The target was the tRNA threonylcarbamoyladenosine biosynthesis protein TsaE from Desulfuromonas sp.

Target sequence: MKPLAFVSHSPEQTQHVGEALGRLCSGATVFLLEGDLGSGKTCLVQGIAKGLGVPSEVAVNSPTYTLMNLYRGRFEIAHFDLYRLASADELIELDFDSYLRGEGVTIVEWPGLVDQHRLKGLHLQLDYGEEENDRTFLLTALDASGEDLLTDLAETRKEY

Starting minibinder sequence: MSKEERLKKDMALLIKVIEKYVEETGDKKSYDRSMKALYKAFDGRFESDDDDDENIIMFIKLD

Modelled complex:
Amino acid sequence: MKPLAFVSHSPEQTQHVGEALGRLCSGATVFLLEGDLGSGKTCLVQGIAKGLGVPSEVAVNSPTYTLMNLYRGRFEIAHFDLYRLASADELIELDFDSYLRGEGVTIVEWPGLVDQHRLKGLHLQLDYGEEENDRTFLLTALDASGEDLLTDLAETRKEY
Amino acid sequence: MSKEERLKKDMALLIKVIEKYVEETGDKKSYDRSMKALYKAFDGRFESDDDDDENIIMFIKLD
């Protein structure tokens, strides 16, 4: 599978890429978002949620303490933040696998405990660039549907 | 910052992404193709006077 890389210069550009990803989703999709604090994970989630049709008045924030938030767009969206988890056993109490294998969109911040085997979607590695608002992104497909998503994303025009 | 300076910084960042990817995966076959794709994408941007180029996200497929 061929990865896709790019640089974002602002939170607005990061949200725009997320919005494109959300618009391109046609079925069950997992997004694994890896990166340090402030790398743009939640900003990207806000974009994805918008592209999936979540109304603008719905707050999309990292569920660091609640572990999971649910939103509704064209699909049910399960938004996890696993930063505080110590072990994979705690994921069982969240019924985490049912979301990963379900029919909706699952977005996971801090996915280090996630077994990536046989997931449908993308892994996204976010890092800081040189300027304050610069971020680098490396997108890797988890499966064939993820490859299609990356191809479609690369063909999408950005308007800012 | 000038358009040229921005483009050079973006290219340098993406070169580091390519190098890290190749090092971590061992996929050395992709290095030359990815670098070729990078240079091709950026050459057109350096030659353009279009200010809109600064607002376009450049997607680089690592090959």

All structures were predicted, and every binding outcome was computed from their interfaces rather than measured.

The first mutant combined R6K, L13F, L14E and N55D, and predicted affinity fell far below that of the starting design, which remained the running best. No reliable pose emerged. In the binder's first helix, Leu13 had rested against target Val7, Gly129 and Thr136, and Leu14 against target Ala5, Phe6 and Val7. A carboxylate on the latter, nonpolar patch was a plausible liability, although no mutation was isolated.

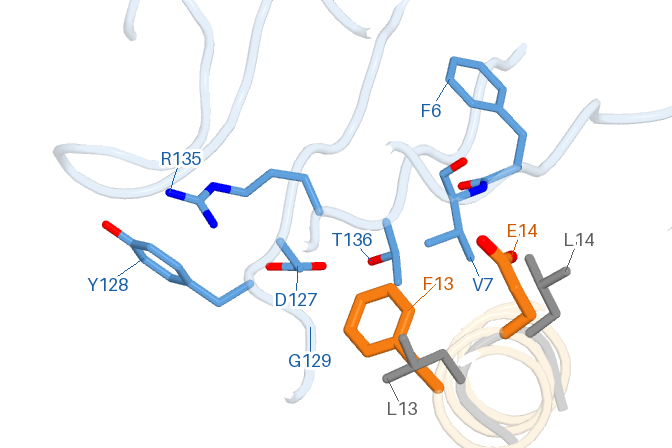
L13F and L14E laid onto the earlier pose near target Phe6, Val7 and Thr136, with old side chains gray, new ones orange and target residues blue. Dashes in these pictures mark polar contacts in a single prediction; the description keeps to bonds found in a majority of the models.

Together, K16Y, K20H, Y21V and M58L decreased predicted affinity sharply, leaving the binder's placement uncertain. Of the replaced residues, only Tyr21 had made substantial contact, lying against target Pro3 and Leu138. Valine may have been too short to reach them, but the other mutations could also have contributed.

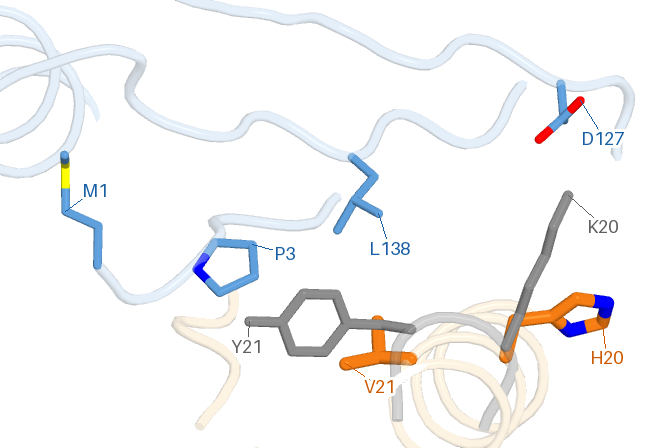
Y21V and K20H with target Pro3, Asp127 and Leu138.

A mutant carrying R6F, K9E, I57T and D63L showed a large decrease in predicted affinity and could not be placed reliably. Binder Arg6 and Lys9 had formed salt bridges with target Asp134 and Glu131, respectively, while binder Ile57 had nestled against target Phe6, Gln13 and Tyr160. The mutations probably weakened charge pairing and nonpolar packing at once.

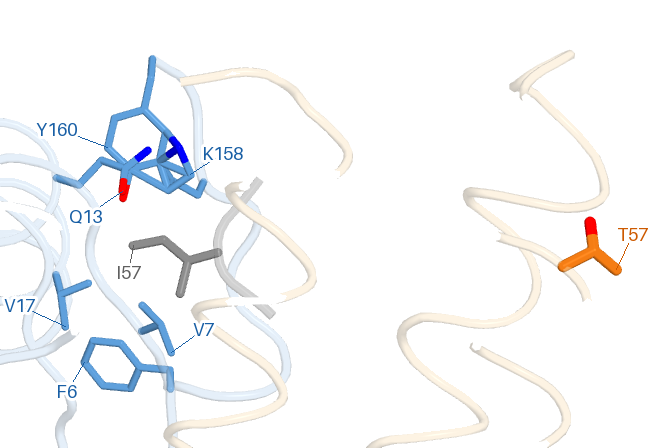
I57T laid onto the earlier pose beside target Phe6, Gln13 and Tyr160.

With R6E, L13A, L14V and E54K, predicted affinity dropped steeply, and the modelled arrangement was unreliable. Glutamate at binder position 6 would have faced the like charge of target Asp134. Shortening Leu13 and Leu14 also removed hydrocarbon that had covered the target strand around Val7. Either effect could have explained the loss.

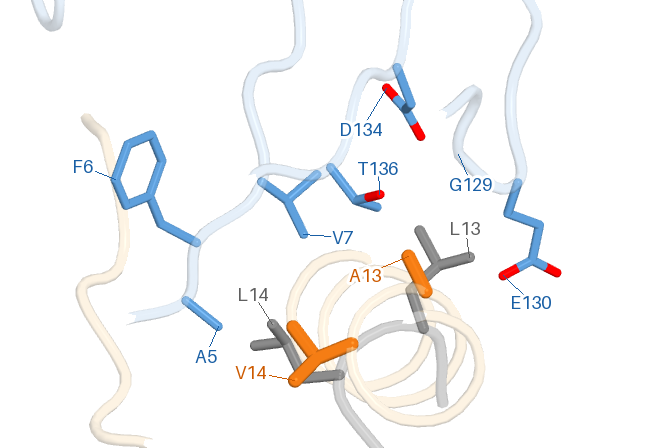
L13A and L14V with target Ala5, Phe6, Val7 and Thr136.

The single mutation E54P decreased predicted affinity. Binder Glu54, in a loop, had only grazed target His9 and Gln13, and proline retained a light touch on Gln13. Elsewhere, binder Arg6 lost its packing against target His9 and its salt bridge to Asp134. Proline restricts the backbone, so its cost here may have been indirect.

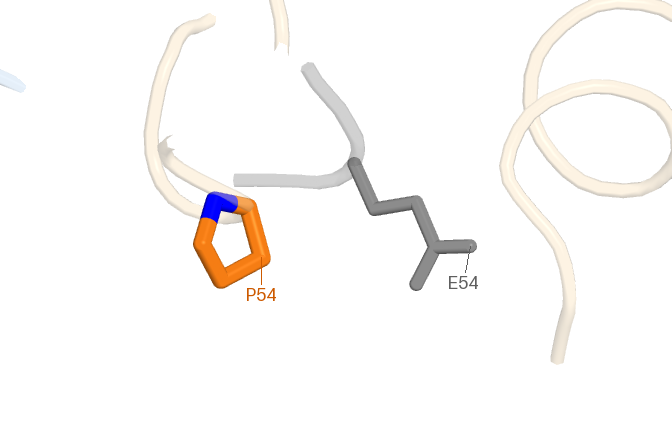
E54P, with no target residue near enough to be drawn.

L13R alone caused a large decrease in predicted affinity, with no dependable model of the complex. The leucine had fitted against target Val7, Gly129 and Thr136. Arginine is longer and carries a charge that is costly to remove from water, which suggested that this site preferred a compact, nonpolar side chain despite the acidic target residues nearby.

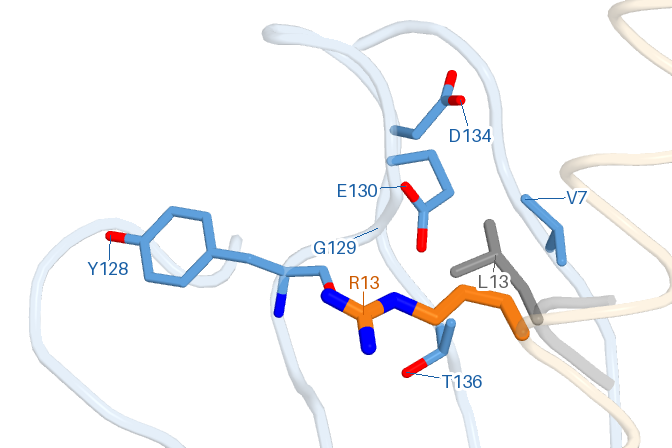
L13R with target Val7, Gly129, Glu130 and Thr136.

Next came F59I, which lowered predicted affinity. In the binder's C-terminal loop, Phe59 had spanned target strand residues Leu4 and Phe6 and helix residues Leu153 and Ala154. Isoleucine kept the strand contacts but exchanged those helix partners for Arg157. Binder Lys16 gained a salt bridge to target Glu130, and binder Lys61 met target Leu4, yet these did not compensate. The broad ring apparently filled this space better than a branched chain.

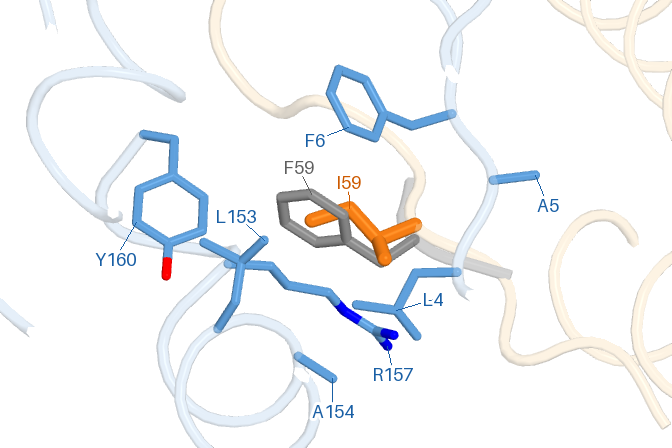
F59I among target Leu4, Phe6, Leu153, Ala154 and Arg157.

When D10A was introduced, predicted affinity decreased greatly and no trustworthy pose remained. Binder Asp10 had lain against target Val7 and His9 and hydrogen-bonded to the histidine. It also sat near the like charge of target Asp134, so removing it might have seemed helpful. The result implied that its hydrogen bond and packing outweighed any repulsion.

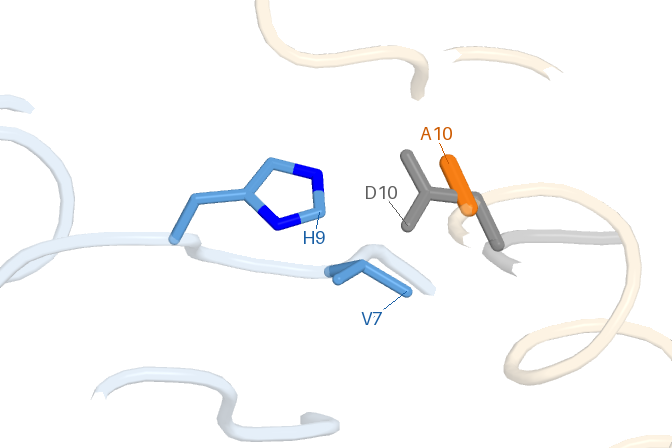
D10A beside target Val7 and His9.

N55G left predicted affinity essentially unchanged and was not carried forward. Binder Asn55 had leaned on target Tyr160, whereas glycine merely brushed target Gln13 and Glu159. This loop side chain therefore seemed to contribute little.

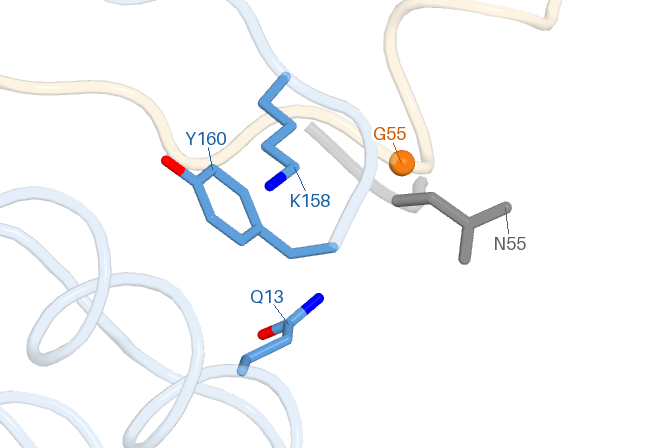
N55G with target Gln13, Lys158 and Tyr160.

The combination of M1L, E54Q, I60L and L62Y lowered predicted affinity severely and left the binding mode unresolved. Binder Ile60 and Leu62 had made backbone hydrogen bonds with target Ala5 and Pro3, respectively, and Leu62 had also tucked against target Pro3, Ala5 and Leu138. A bulky tyrosine might have disturbed this pairing, although its effect was not tested separately.

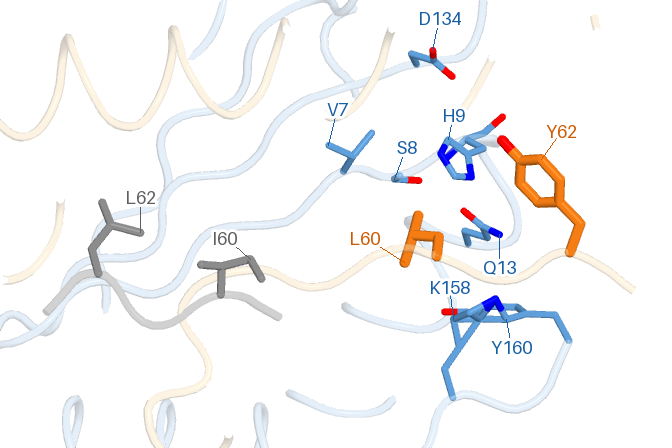
I60L and L62Y laid onto the earlier pose, with target Val7, His9, Gln13 and Tyr160.

After I57K, predicted affinity was far lower, and the binder had no well-defined position. Ile57 had contacted target Phe6, Gln13 and Tyr160, a largely aromatic surface suited to a branched hydrocarbon. A flexible, charged lysine probably matched it poorly. Unlike nearby Asn55, this binder loop residue appeared to be an anchor.

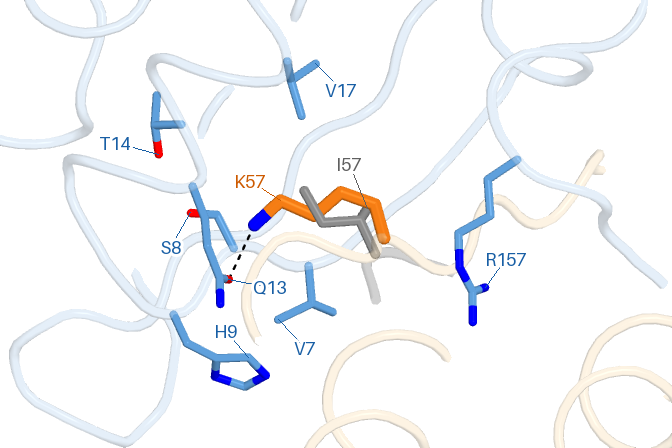
I57K with target Val7, His9, Gln13 and Val17.

The I60Y mutant had lower predicted affinity than the running best. Its backbone hydrogen bond to target Ala5 survived, as might be expected of a bond that does not use the side chain. Binder Phe59 gained contact with target Val17, while binder Asp10 lost its packing against target His9. These small changes did not clearly explain the decrease.

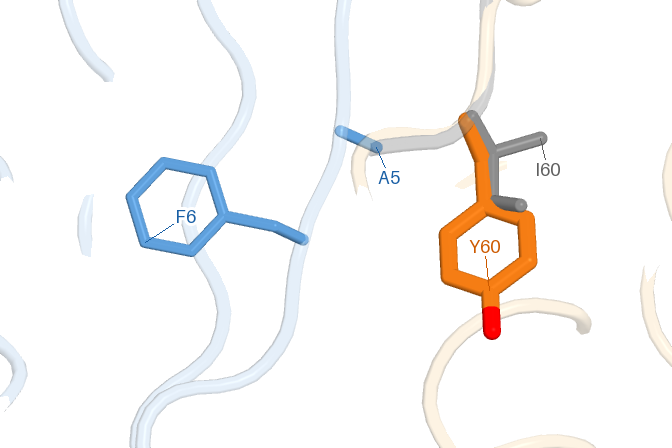
I60Y beside target Ala5 and Phe6.

M58Q increased predicted affinity, and this mutant became the running best. Binder Met58 had scarcely reached target Ala5 and Phe6, whereas Gln58 formed backbone hydrogen bonds with target Pro3 and Ala5 and rested against Leu4. The pose shifted: binder Ile57 left target Phe6 and Gln13 for Pro3, binder Phe59 moved from target Leu4 to Ala5, and binder Ile60 picked up target Leu4. Because the new hydrogen bonds used the backbone, glutamine probably helped by favoring a different alignment of the loop along the target strand.

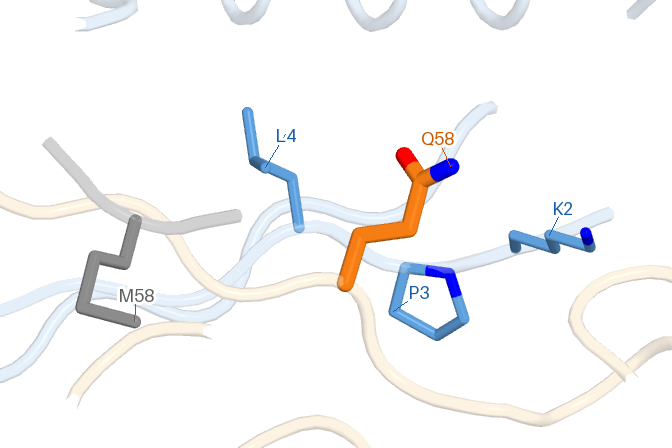
M58Q near target Lys2, Pro3 and Leu4, with the old binder laid onto the new pose.

On that background, D51E, D53E, F59H and L62M produced a large decrease in predicted affinity. The pose moved again. Binder Leu62, which had come to lie against target Phe6, Ser8, Gln13, Val17 and Arg157, gave way to a methionine paired with target Pro3. Binder His59 settled among target Leu4, Phe6, Ala154 and Arg157, and binder Glu53 formed a salt bridge with that arginine.

Meanwhile, binder position 51 lost its backbone hydrogen bond to target Lys2. Binder Met1 and Asp10 no longer packed against target Glu131 and Val7, respectively, and the salt bridge from binder Arg6 to target Asp134 broke. The new loop contacts apparently could not offset these losses, though no single mutation could be blamed.

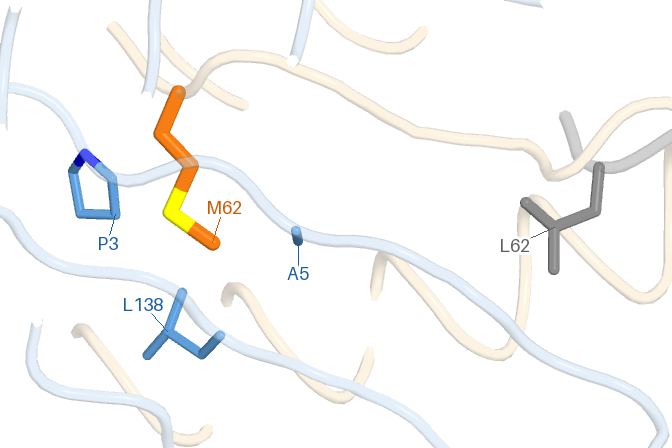
L62M near target Pro3, Ala5 and Leu138, with the old binder laid onto the new pose.

Adding Y21W, A41V, E54P and I56Q to the M58Q design raised predicted affinity, and all four passed into the running best. Binder Trp21 covered target Pro3 and Leu138, as tyrosine had. Val41, in the binder's second helix, made no lasting target contact, and Pro54 and Gln56 only skimmed the surface.

The pose shifted toward the starting arrangement. Binder Ile57 returned from target Pro3 to Phe6, and binder Asn55 gained backbone hydrogen bonds to target His9 and Gln13. Binder Gln58 lost its backbone bond to target Pro3, and binder Lys20 lost a salt bridge to target Asp127. This mutant alone could not apportion the credit. E54P had been unfavorable by itself, so its cost was either outweighed or dependent on its surroundings.

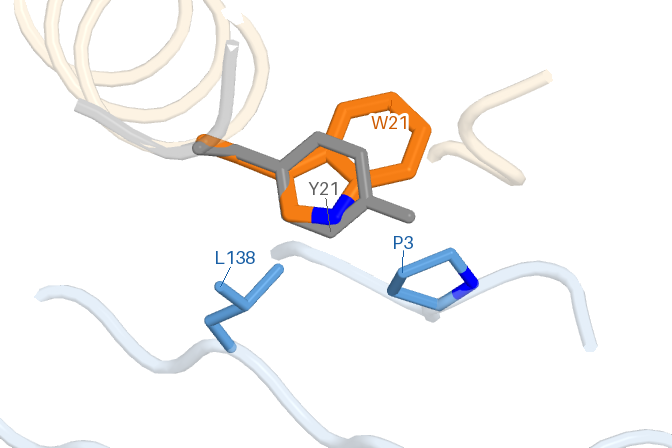
Y21W beside target Pro3 and Leu138.

D10N, I57G, I60R and K61Q together sent predicted affinity far below that of the running best, and no convincing complex was obtained. Glycine removed the side chain that had engaged target Phe6, Gln13 and Tyr160, while asparagine altered the hydrogen-bonding partner of target His9. Binder positions 10, 57 and 60 had each been sensitive to single mutations, so several causes were plausible.

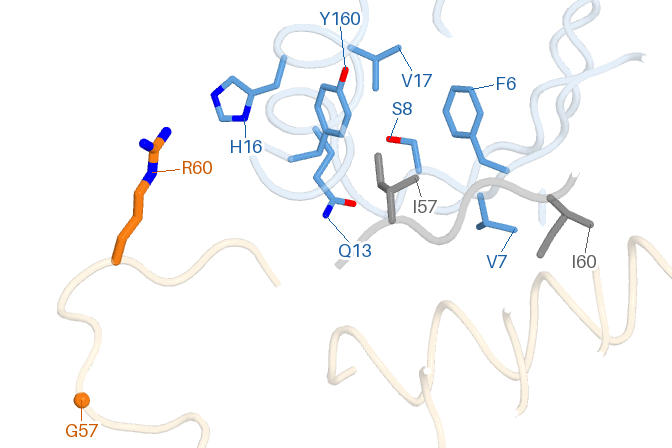
I57G and I60R laid onto the earlier pose near target Phe6, Gln13 and Tyr160.

The reversion W21Y decreased predicted affinity, so tryptophan was retained. Both rings lay against target Pro3 and Leu138, and an added contact between binder Leu62 and target Leu138 did not make up the difference. This comparison isolated a contribution from Trp21, whose larger ring presumably covered the same nonpolar patch more fully.

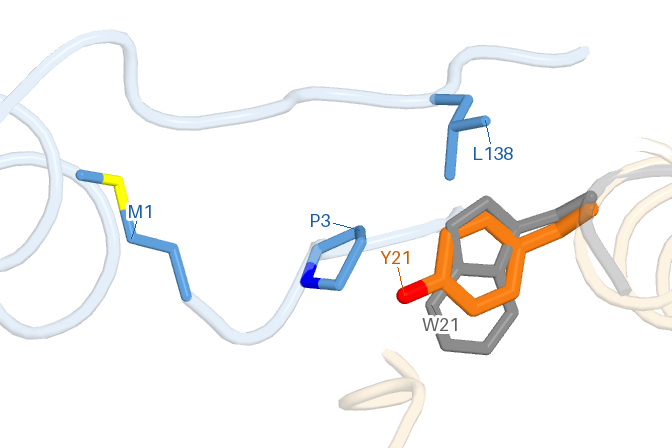
W21Y with target Met1, Pro3 and Leu138.

The best design overall carried Y21W, A41V, E54P, I56Q and M58Q. Its interface was modelled with confidence, and its predicted affinity was far higher than at the start.

Final sequence: MSKEERLKKDMALLIKVIEKWVEETGDKKSYDRSMKALYKVFDGRFESDDDDDPNQIQFIKLD

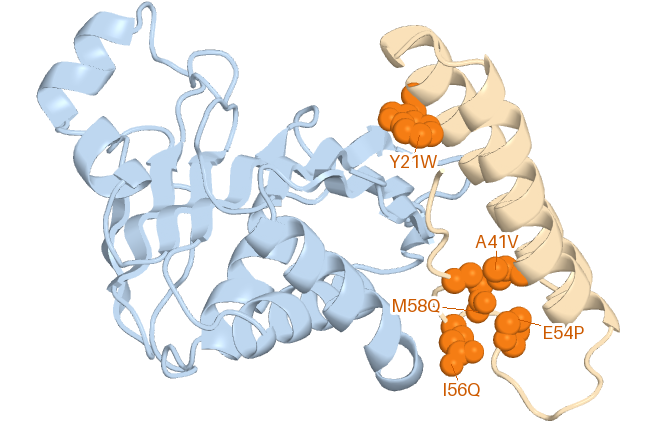
The final complex, with the target pale blue, the binder pale orange and side chains that differ from the start as orange spheres.

Against TsaE, the predictions favored a binder helix with a nonpolar face on the target's strands. Binder Leu13, Leu14 and Val17 covered target Ala5 through Val7, Thr136 and Leu138, and a large aromatic residue at position 21, tryptophan in preference to tyrosine, covered target Pro3 and Leu138. At the helix's polar end, binder Asp10 hydrogen-bonded to target His9. Positive side chains at binder positions 6 and 9 paired with target Asp134, Glu130 and Glu131, although neither was tested alone.

In the binder's C-terminal loop, the predictions favored nonpolar Ile57 against target Phe6 and Tyr160, aromatic Phe59 between the target's strand and helix, and backbone pairing of Ile60 and Leu62 with target Ala5 and Pro3. Glutamine was preferred to methionine at binder position 58, although that comparison involved a different pose. The clearest changes to avoid in the binder were a positive charge at 13 or 57, removal of the polar side chain at 10, isoleucine in place of the ring at 59, and a bulky tyrosine at 60.